The target is F-box/LRR-repeat protein 3-like, from Pentapetalae.

Target sequence: MEALSNGCKKLRKLNLSYCNEVSDRGLGYIGRLEELSDLEMRALHKITGVGLEAVAVGCKRLADLDMKHCEKVGDSGFWALAYYSKNLRQINLSYCGISDMALCMVMGNLSRLQEAKLVHLSNCTVEGVELALRACCVRIKKVKLFAPLRFMLSSEILEILHARGCIIRWD

Starting minibinder sequence: SERDRRELEELRQRYENFVRLYKELVRLFRRRGASEEEIERLRREFDRHLGFYRRIKARLLREIRERRRQ

Computed backbone of the complex, before any changes:
């Protein structure tokens, strides 16, 4: 990670998915990649909110983040995304342990967010997902939602999303 | 400076959004008849976020002080 961060400062796209040895220290070096816009980091089981915070603070141009199955990332990482990652347009949080409030912060504060994948958020309630969708409904263009929620979310929020042209996929 | 003021205002606005969203979520939980334990869990989330906010605010203030030394 360190050699990559030093030699590739202009790197815009990086895929670290399934690199089981990647740690928070490794993401610390990734946070030095100031031009990074696309980061895919699926199933990084060693990382926590510390590593994600380093990415959020350092990768100021980050537009696309896929962190599906990063189960150990705590809320401080998601709060950091909500405060620092202002250019995010697409995010995949599926199978992460994000909490209700952290999800609402991410969806409500990221004003450029256009697409979100939110499948199987084991630490979220229906109310948390409902509020998160309400917080972004005026701008979000596409959401992938956990299929069981199809009959648990209010008809009102689903009608609002549909009326605004938001594409809803159920998985 | 103008940059300093803008950065502090952006930080404050995001925290105020968090407070608003917290209050809304508590209302939704209460409408559902959520238990006192569930409401307390949300309050603990709020407290943890407040700690995070104070930490990043302190970081920003240190950065501003460093700029003013130059």
């Amino acid at each position: 990670m360190e050699a990559l961060s030093n030699g590739c400062k202009k790197l815009r796209k990086l895929n670290l998915s399934y690199c089981n040895e990647v740690s928070d220290r490794g993401l610390g070096y990734i946070g030095r990649l100031e031009e990074l816009s696309d980061l895919e980091m699926r199933a990084l089981h060693k990382i926590t909110g510390v590593g994600l915070e380093a990415v959020a603070v350092g990768c100021k141009r980050l537009a696309d983040l896929d962190m599906k199955h990063c189960e150990k990332v705590g809320d401080s990482g998601f709060w950091a995304l909500a405060y620092y990652s202002k250019n995010l347009r697409q995010i995949n949080l599926s199978y992460c342990g994000i909490s209700d409030m952290a999800l609402c912060m991410v969806m409500g504060n990221l004003s450029r967010l256009q697409e979100a994948k939110l499948v199987h958020l084991s630490n979220c309630t229906v109310e948390g997902v409902e509020l998160a969708l309400r917080a972004c409904c005026v701008r979000i263009k596409k959401v992938k939602l956990f299929a069981p929620l199809r009959f648990m979310l209010s008809s009102e929020i689903l009608e609002i999303l549909h009326a605004r042209g938001c594409i809803i996929r159920w998985d | 400076s103008e940059r300093d003021r803008r950065e502090l205002e952006e930080l404050r606005q995001r925290y105020e959004n968090f407070v608003r969203l917290y209050k809304e979520l508590v209302r939704l939980f209460r409408r559902r008849g959520a238990s006192e334990e569930e409401i307390e869990r949300l309050r603990r989330e709020f407290d943890r976020h407040l700690g995070f906010y104070r930490r990043i605010k302190a970081r920003l203030l240190r950065e501003i002080r460093e700029r003013r030394r130059q």

All structures and binding outcomes here are computed predictions, not assay measurements.

The first candidate, bearing p.Leu25Gln and p.Ile56Tyr, is predicted to fall far short of the parent sequence, initially the starting minibinder. On binder helix 1, Leu25 packs against target Asp100, Met101, Glu127 and Leu131; glutamine hydrogen-bonds to Asp100 but loses Glu127. On helix 2, tyrosine keeps isoleucine's contacts with target Tyr83 and Tyr84 and adds Ala80. Burying a polar amide or crowding in a ring could each be costly.

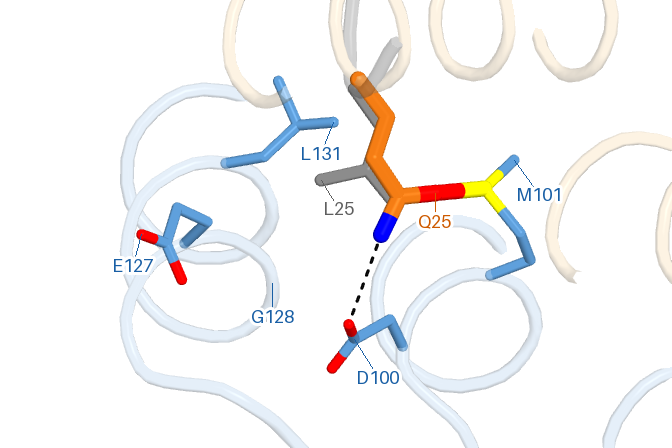
The p.Leu25Gln mutation near target Asp100, Met101, Glu127 and Leu131, with the old side chain gray, the new one orange and target residues blue. Throughout, dashed lines are the polar contacts of just the one model drawn; the text follows the consensus of the predictions, so the two can differ.

The binder with p.Glu24Gln is a comparable predicted hit to the parent sequence. Both side chains lie against target Leu131, so the charge at this helix 1 position seems dispensable.

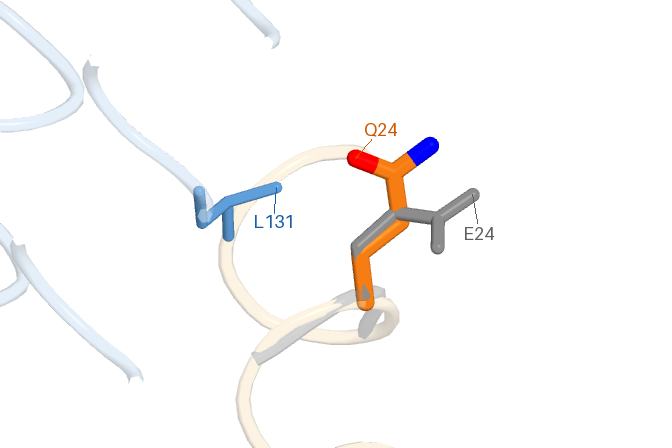
The p.Glu24Gln mutation beside target Leu131.

In predicted binding, the p.Phe52Leu variant is impaired. The helix 2 phenylalanine spans target Ser76, Trp79, Ala80 and Tyr83. Leucine keeps Ser76 and Trp79 and picks up Asp75, but no longer reaches Ala80 or Tyr83. In this background, the broader ring probably covers the aromatic patch better.

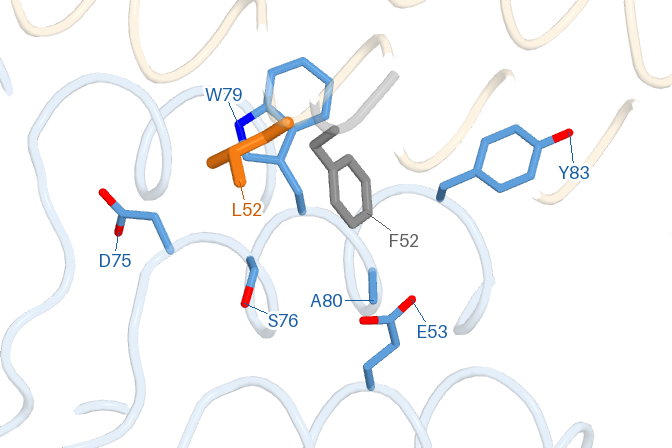
The p.Phe52Leu mutation with target Asp75, Ser76, Trp79, Ala80 and Tyr83.

When p.Leu28Phe and p.Glu45Ile are modeled together, the complex is destabilized. Phe28 on helix 1 adds target Leu131 to leucine's contact with Glu127, while Ile45 on helix 2 touches target Met101 as glutamate did. The contacts do not explain the decline.

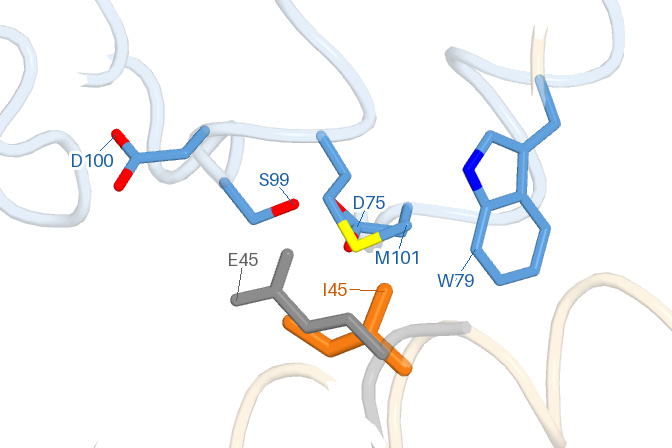
The p.Glu45Ile mutation near target Asp75, Ser99 and Met101.

With p.Leu11Phe and p.Arg55Asn, the binder is likely on par with the parent sequence. Phenylalanine takes over leucine's helix 1 contact with target Tyr83. On helix 2, the shorter, neutral asparagine gives up arginine's salt bridge to target Glu53, which suggests that this ion pair is not essential.

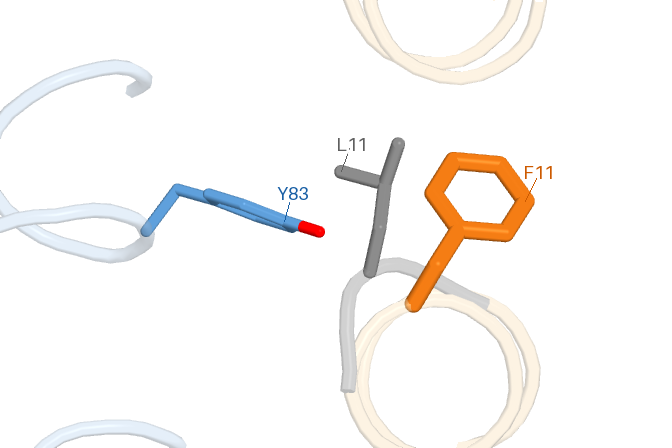
The p.Leu11Phe mutation beside target Tyr83.

The candidate bearing p.Arg59Ser is predicted to perform like the parent sequence. Arg59, on binder helix 2, forms a salt bridge with target Glu53 and a hydrogen bond with Tyr84, whereas serine has no lasting contact. Water may replace these polar partners at little cost.

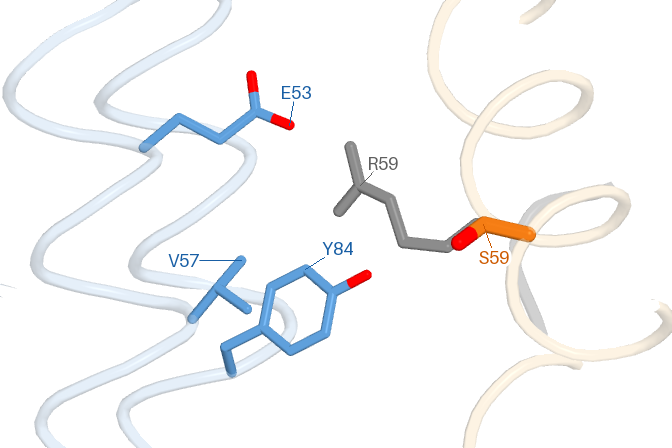
The p.Arg59Ser mutation near target Glu53, Val57 and Tyr84.

The binder with p.Leu21Tyr is a stronger predicted hit than the parent sequence. Leucine on helix 1 touches target Cys104 and Leu131; tyrosine retains both and extends to Met105 and Ala135. The larger ring plausibly fills this nonpolar surface more completely. Nearby, binder Arg14 shifts its hydrogen bond from the backbone of target Tyr83 to that of Ala82 and gains Met105. The mutation is carried into the new parent sequence.

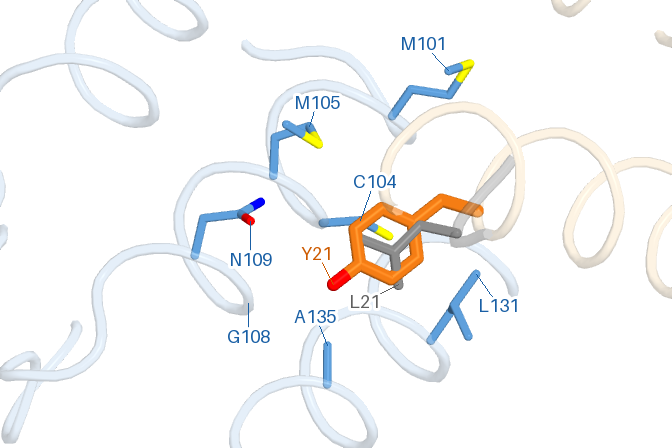
The p.Leu21Tyr mutation with target Cys104, Met105, Leu131 and Ala135.

Predicted binding of the variant with p.Phe52Leu and p.Arg59Leu is essentially unchanged. Leu52 again trades target Ala80 and Tyr83 for a position toward Asp75, and Leu59 only grazes Glu53, losing arginine's polar bonds. Binder Arg14 and Phe18 newly contact target Trp79. The earlier penalty for Leu52 therefore seems to depend on context, with either Tyr21 or Leu59 possibly offsetting it.

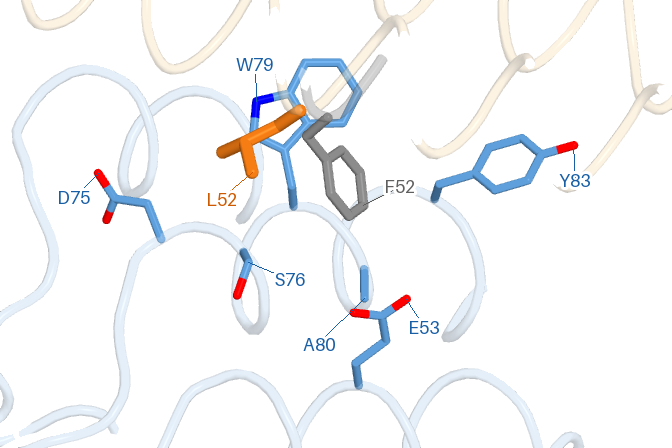
The p.Phe52Leu mutation among target Asp75, Ser76, Trp79, Ala80 and Tyr83.

When p.Arg14Glu and p.Glu45Asp are modeled, the complex is about as stable as before. On helix 1, Glu14 keeps target Tyr83 and Asn109 and exchanges the Ala82 and Met105 contacts for a salt bridge to Lys86. The shorter Asp45 loses hydrogen bonds to target Ser99 and the backbone of Met101 and Ala102, while staying near the like-charged Asp75. Either these changes cancel or each matters little.

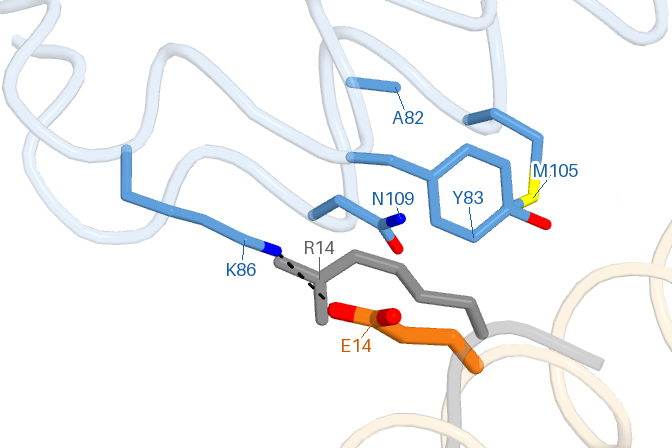
The p.Arg14Glu mutation with target Ala82, Tyr83, Lys86, Met105 and Asn109.

With p.Arg32Ser and p.Phe46Gln, the binder likely matches the parent sequence. On helix 1, serine replaces arginine's packing and salt bridge at target Glu127 with a hydrogen bond. On helix 2, glutamine only brushes target Met101, against which phenylalanine rested. Neither original side chain appears indispensable.

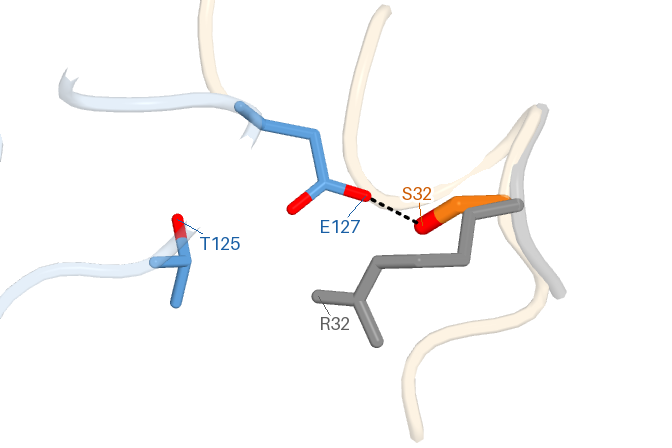
The p.Arg32Ser mutation near target Thr125 and Glu127.

The candidate bearing p.Arg14Tyr and p.Tyr21Arg is expected to bind about as well as the parent sequence. Tyr14 lies against target Ala82, Tyr83 and Met105 and hydrogen-bonds to the Trp79 backbone. Arg21 keeps Cys104 but leaves Met105, Leu131 and Ala135 for Gly108 and a hydrogen bond to Asn109. A ring gained at one position may compensate for the ring lost at the other.

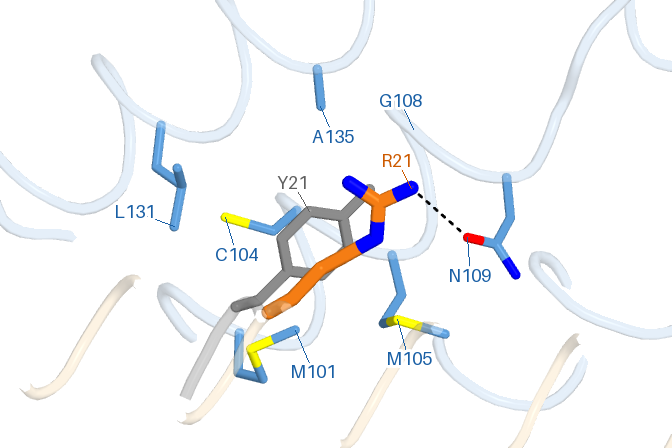
The p.Tyr21Arg mutation among target Cys104, Met105, Gly108, Asn109, Leu131 and Ala135.

The binder with p.Glu10Tyr is a comparable predicted hit to the parent sequence. This helix 1 position swaps a salt bridge to target Lys86 for a hydrogen bond to the Tyr83 backbone, apparently an even exchange.

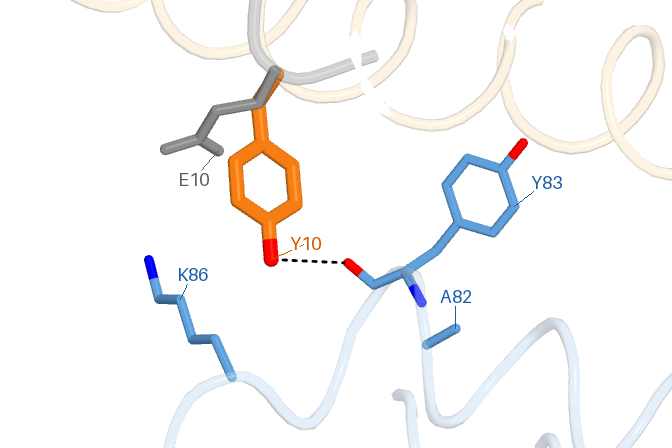
The p.Glu10Tyr mutation near target Tyr83 and Lys86.

In predicted binding, the variant with p.Tyr21Arg and p.Leu28Phe is severely impaired. Arg21 again abandons target Leu131 and Ala135, here hydrogen-bonding to Asn109 and the Gly108 backbone. Phe28 adds Glu130 and Leu131 to its Glu127 contact, while binder Glu24 loses Leu131. Both candidates containing Phe28 fare poorly, hinting that its bulk is unwelcome, though it is never tested alone. Arg21 also lacks its earlier companion, Tyr14.

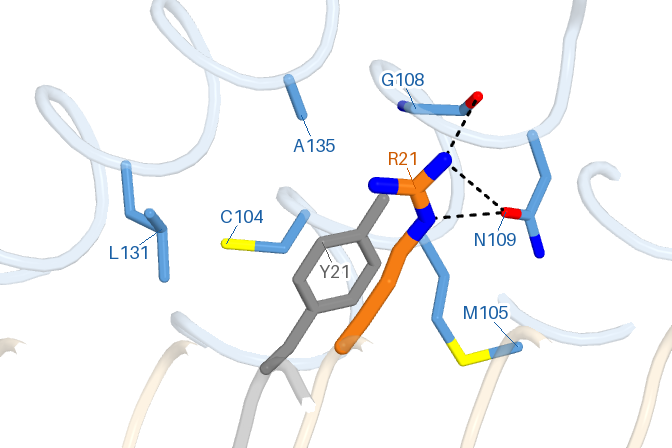
The p.Tyr21Arg mutation with target Cys104, Met105, Gly108, Asn109, Leu131 and Ala135.

When p.Phe46Tyr is modeled, the complex is largely unaffected. Tyrosine makes only glancing contact with target Met101, where phenylalanine packed. As the glutamine variant also suggests, this contact seems minor.

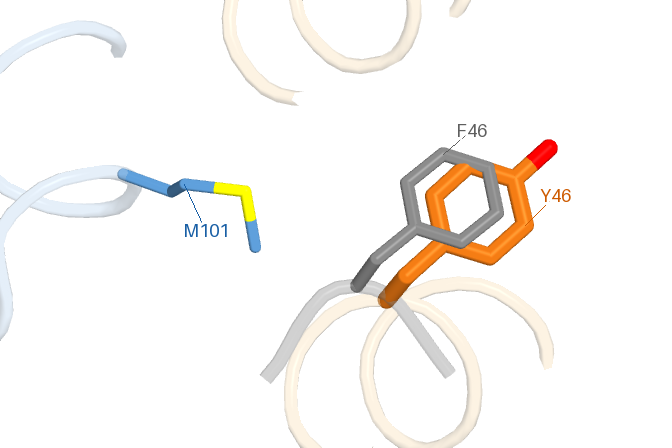
The p.Phe46Tyr mutation beside target Met101.

With p.Arg14Asp, the binder is likely level with the parent sequence. Like glutamate, aspartate keeps target Tyr83 and Asn109, drops Ala82 and Met105, and pairs with Lys86. Binder Glu10 loses its own bridge to that lysine, so the ion pair may simply have moved.

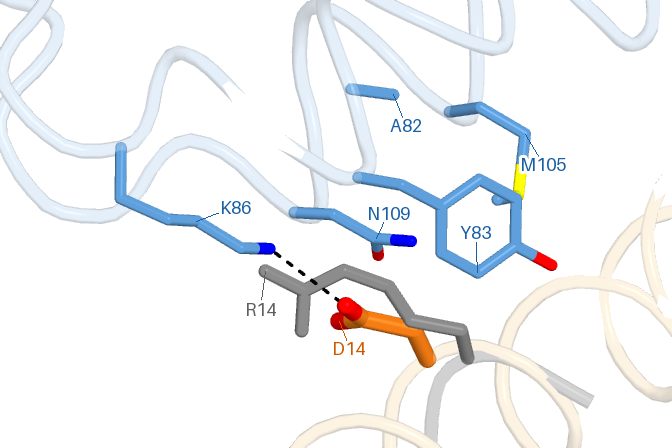
The p.Arg14Asp mutation with target Ala82, Tyr83, Lys86, Met105 and Asn109.

The candidate bearing p.Arg14Leu and p.His49Gln is predicted to outperform the parent sequence. Leu14 gives up the hydrogen bond to target Ala82, retains Tyr83, Met105 and Asn109, and adds Trp79. On helix 2, histidine hydrogen-bonds to target Trp79 and Tyr83 and packs against Trp79 and Met105; glutamine instead bonds to Asp75, Trp79 and Ser99 and rests on Met101. Leucine plausibly suits its mostly nonpolar surroundings, and the flexible amide can both donate and accept hydrogen bonds. Neither mutation is tested alone, so the gain belongs to the pair, and both enter the parent sequence.

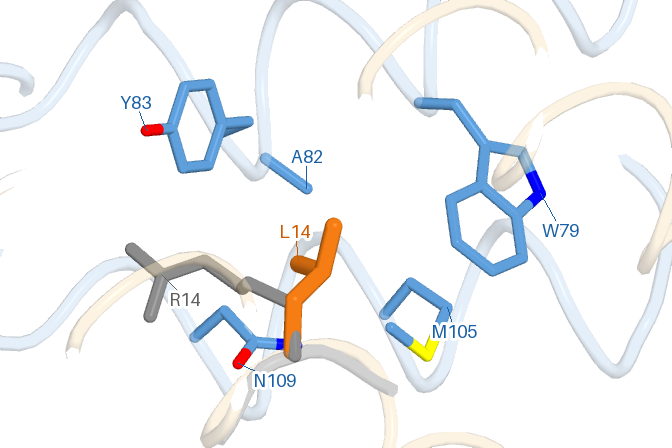
The p.Arg14Leu mutation among target Trp79, Ala82, Tyr83, Met105 and Asn109.

The binder with p.Glu63Asp is a comparable predicted hit to the parent sequence. Glutamate on helix 2 only skims target Tyr84, and the shorter aspartate has no persistent contact, so there is probably little to lose.

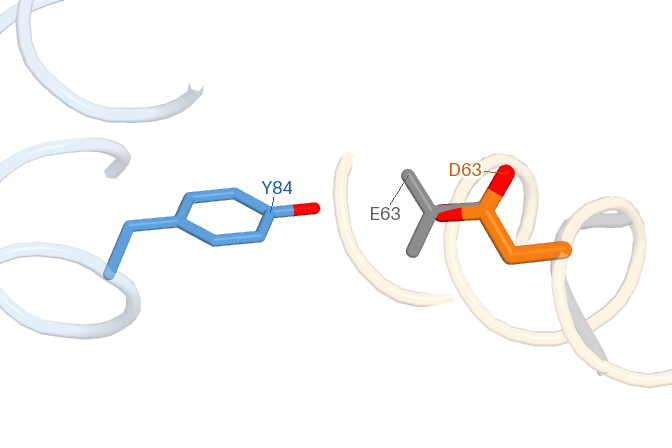
The p.Glu63Asp mutation near target Tyr84.

The best design overall carries p.Arg14Leu, p.Leu21Tyr and p.His49Gln. It is predicted to bind far better than the starting minibinder, with a confidently modeled interface.

Final sequence: SERDRRELEELRQLYENFVRYYKELVRLFRRRGASEEEIERLRREFDRQLGFYRRIKARLLREIRERRRQ

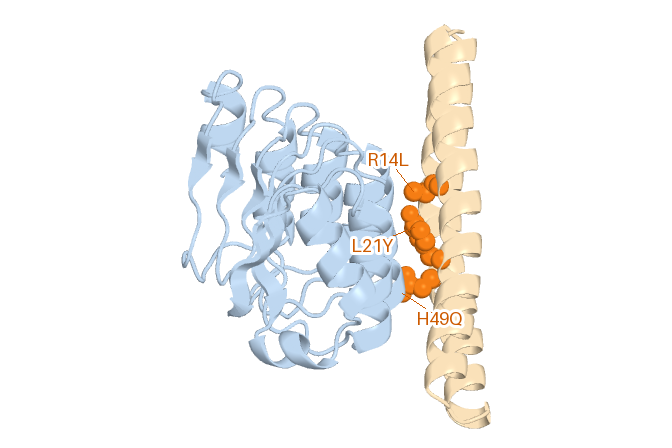
The final complex, with the target pale blue, the binder pale orange and the side chains that differ from the start as orange spheres.

For this target, the predictions favor nonpolar coverage of the helical surface around its Trp79, Tyr83, Met101, Met105 and Leu131. The clearest preference is for tyrosine over leucine at binder position 21, against target Cys104, Met105 and Ala135. Leucine at 14 is favored in combination with glutamine at 49, which hydrogen-bonds to target Asp75, Trp79 and Ser99. Binder Phe18, Leu25, Leu28, Phe52 and Ile56 supply further packing, although Phe18 is never varied.

The predictions are largely indifferent to the changes tried at binder positions 10, 11, 24, 32, 46, 55, 59 and 63, including the loss of individual salt bridges. They argue against leucine at 52, at least in the starting background, and against Gln25 combined with Tyr56. They also disfavor Phe28 alongside either Ile45 or Arg21, despite the extra target surface that its ring touches.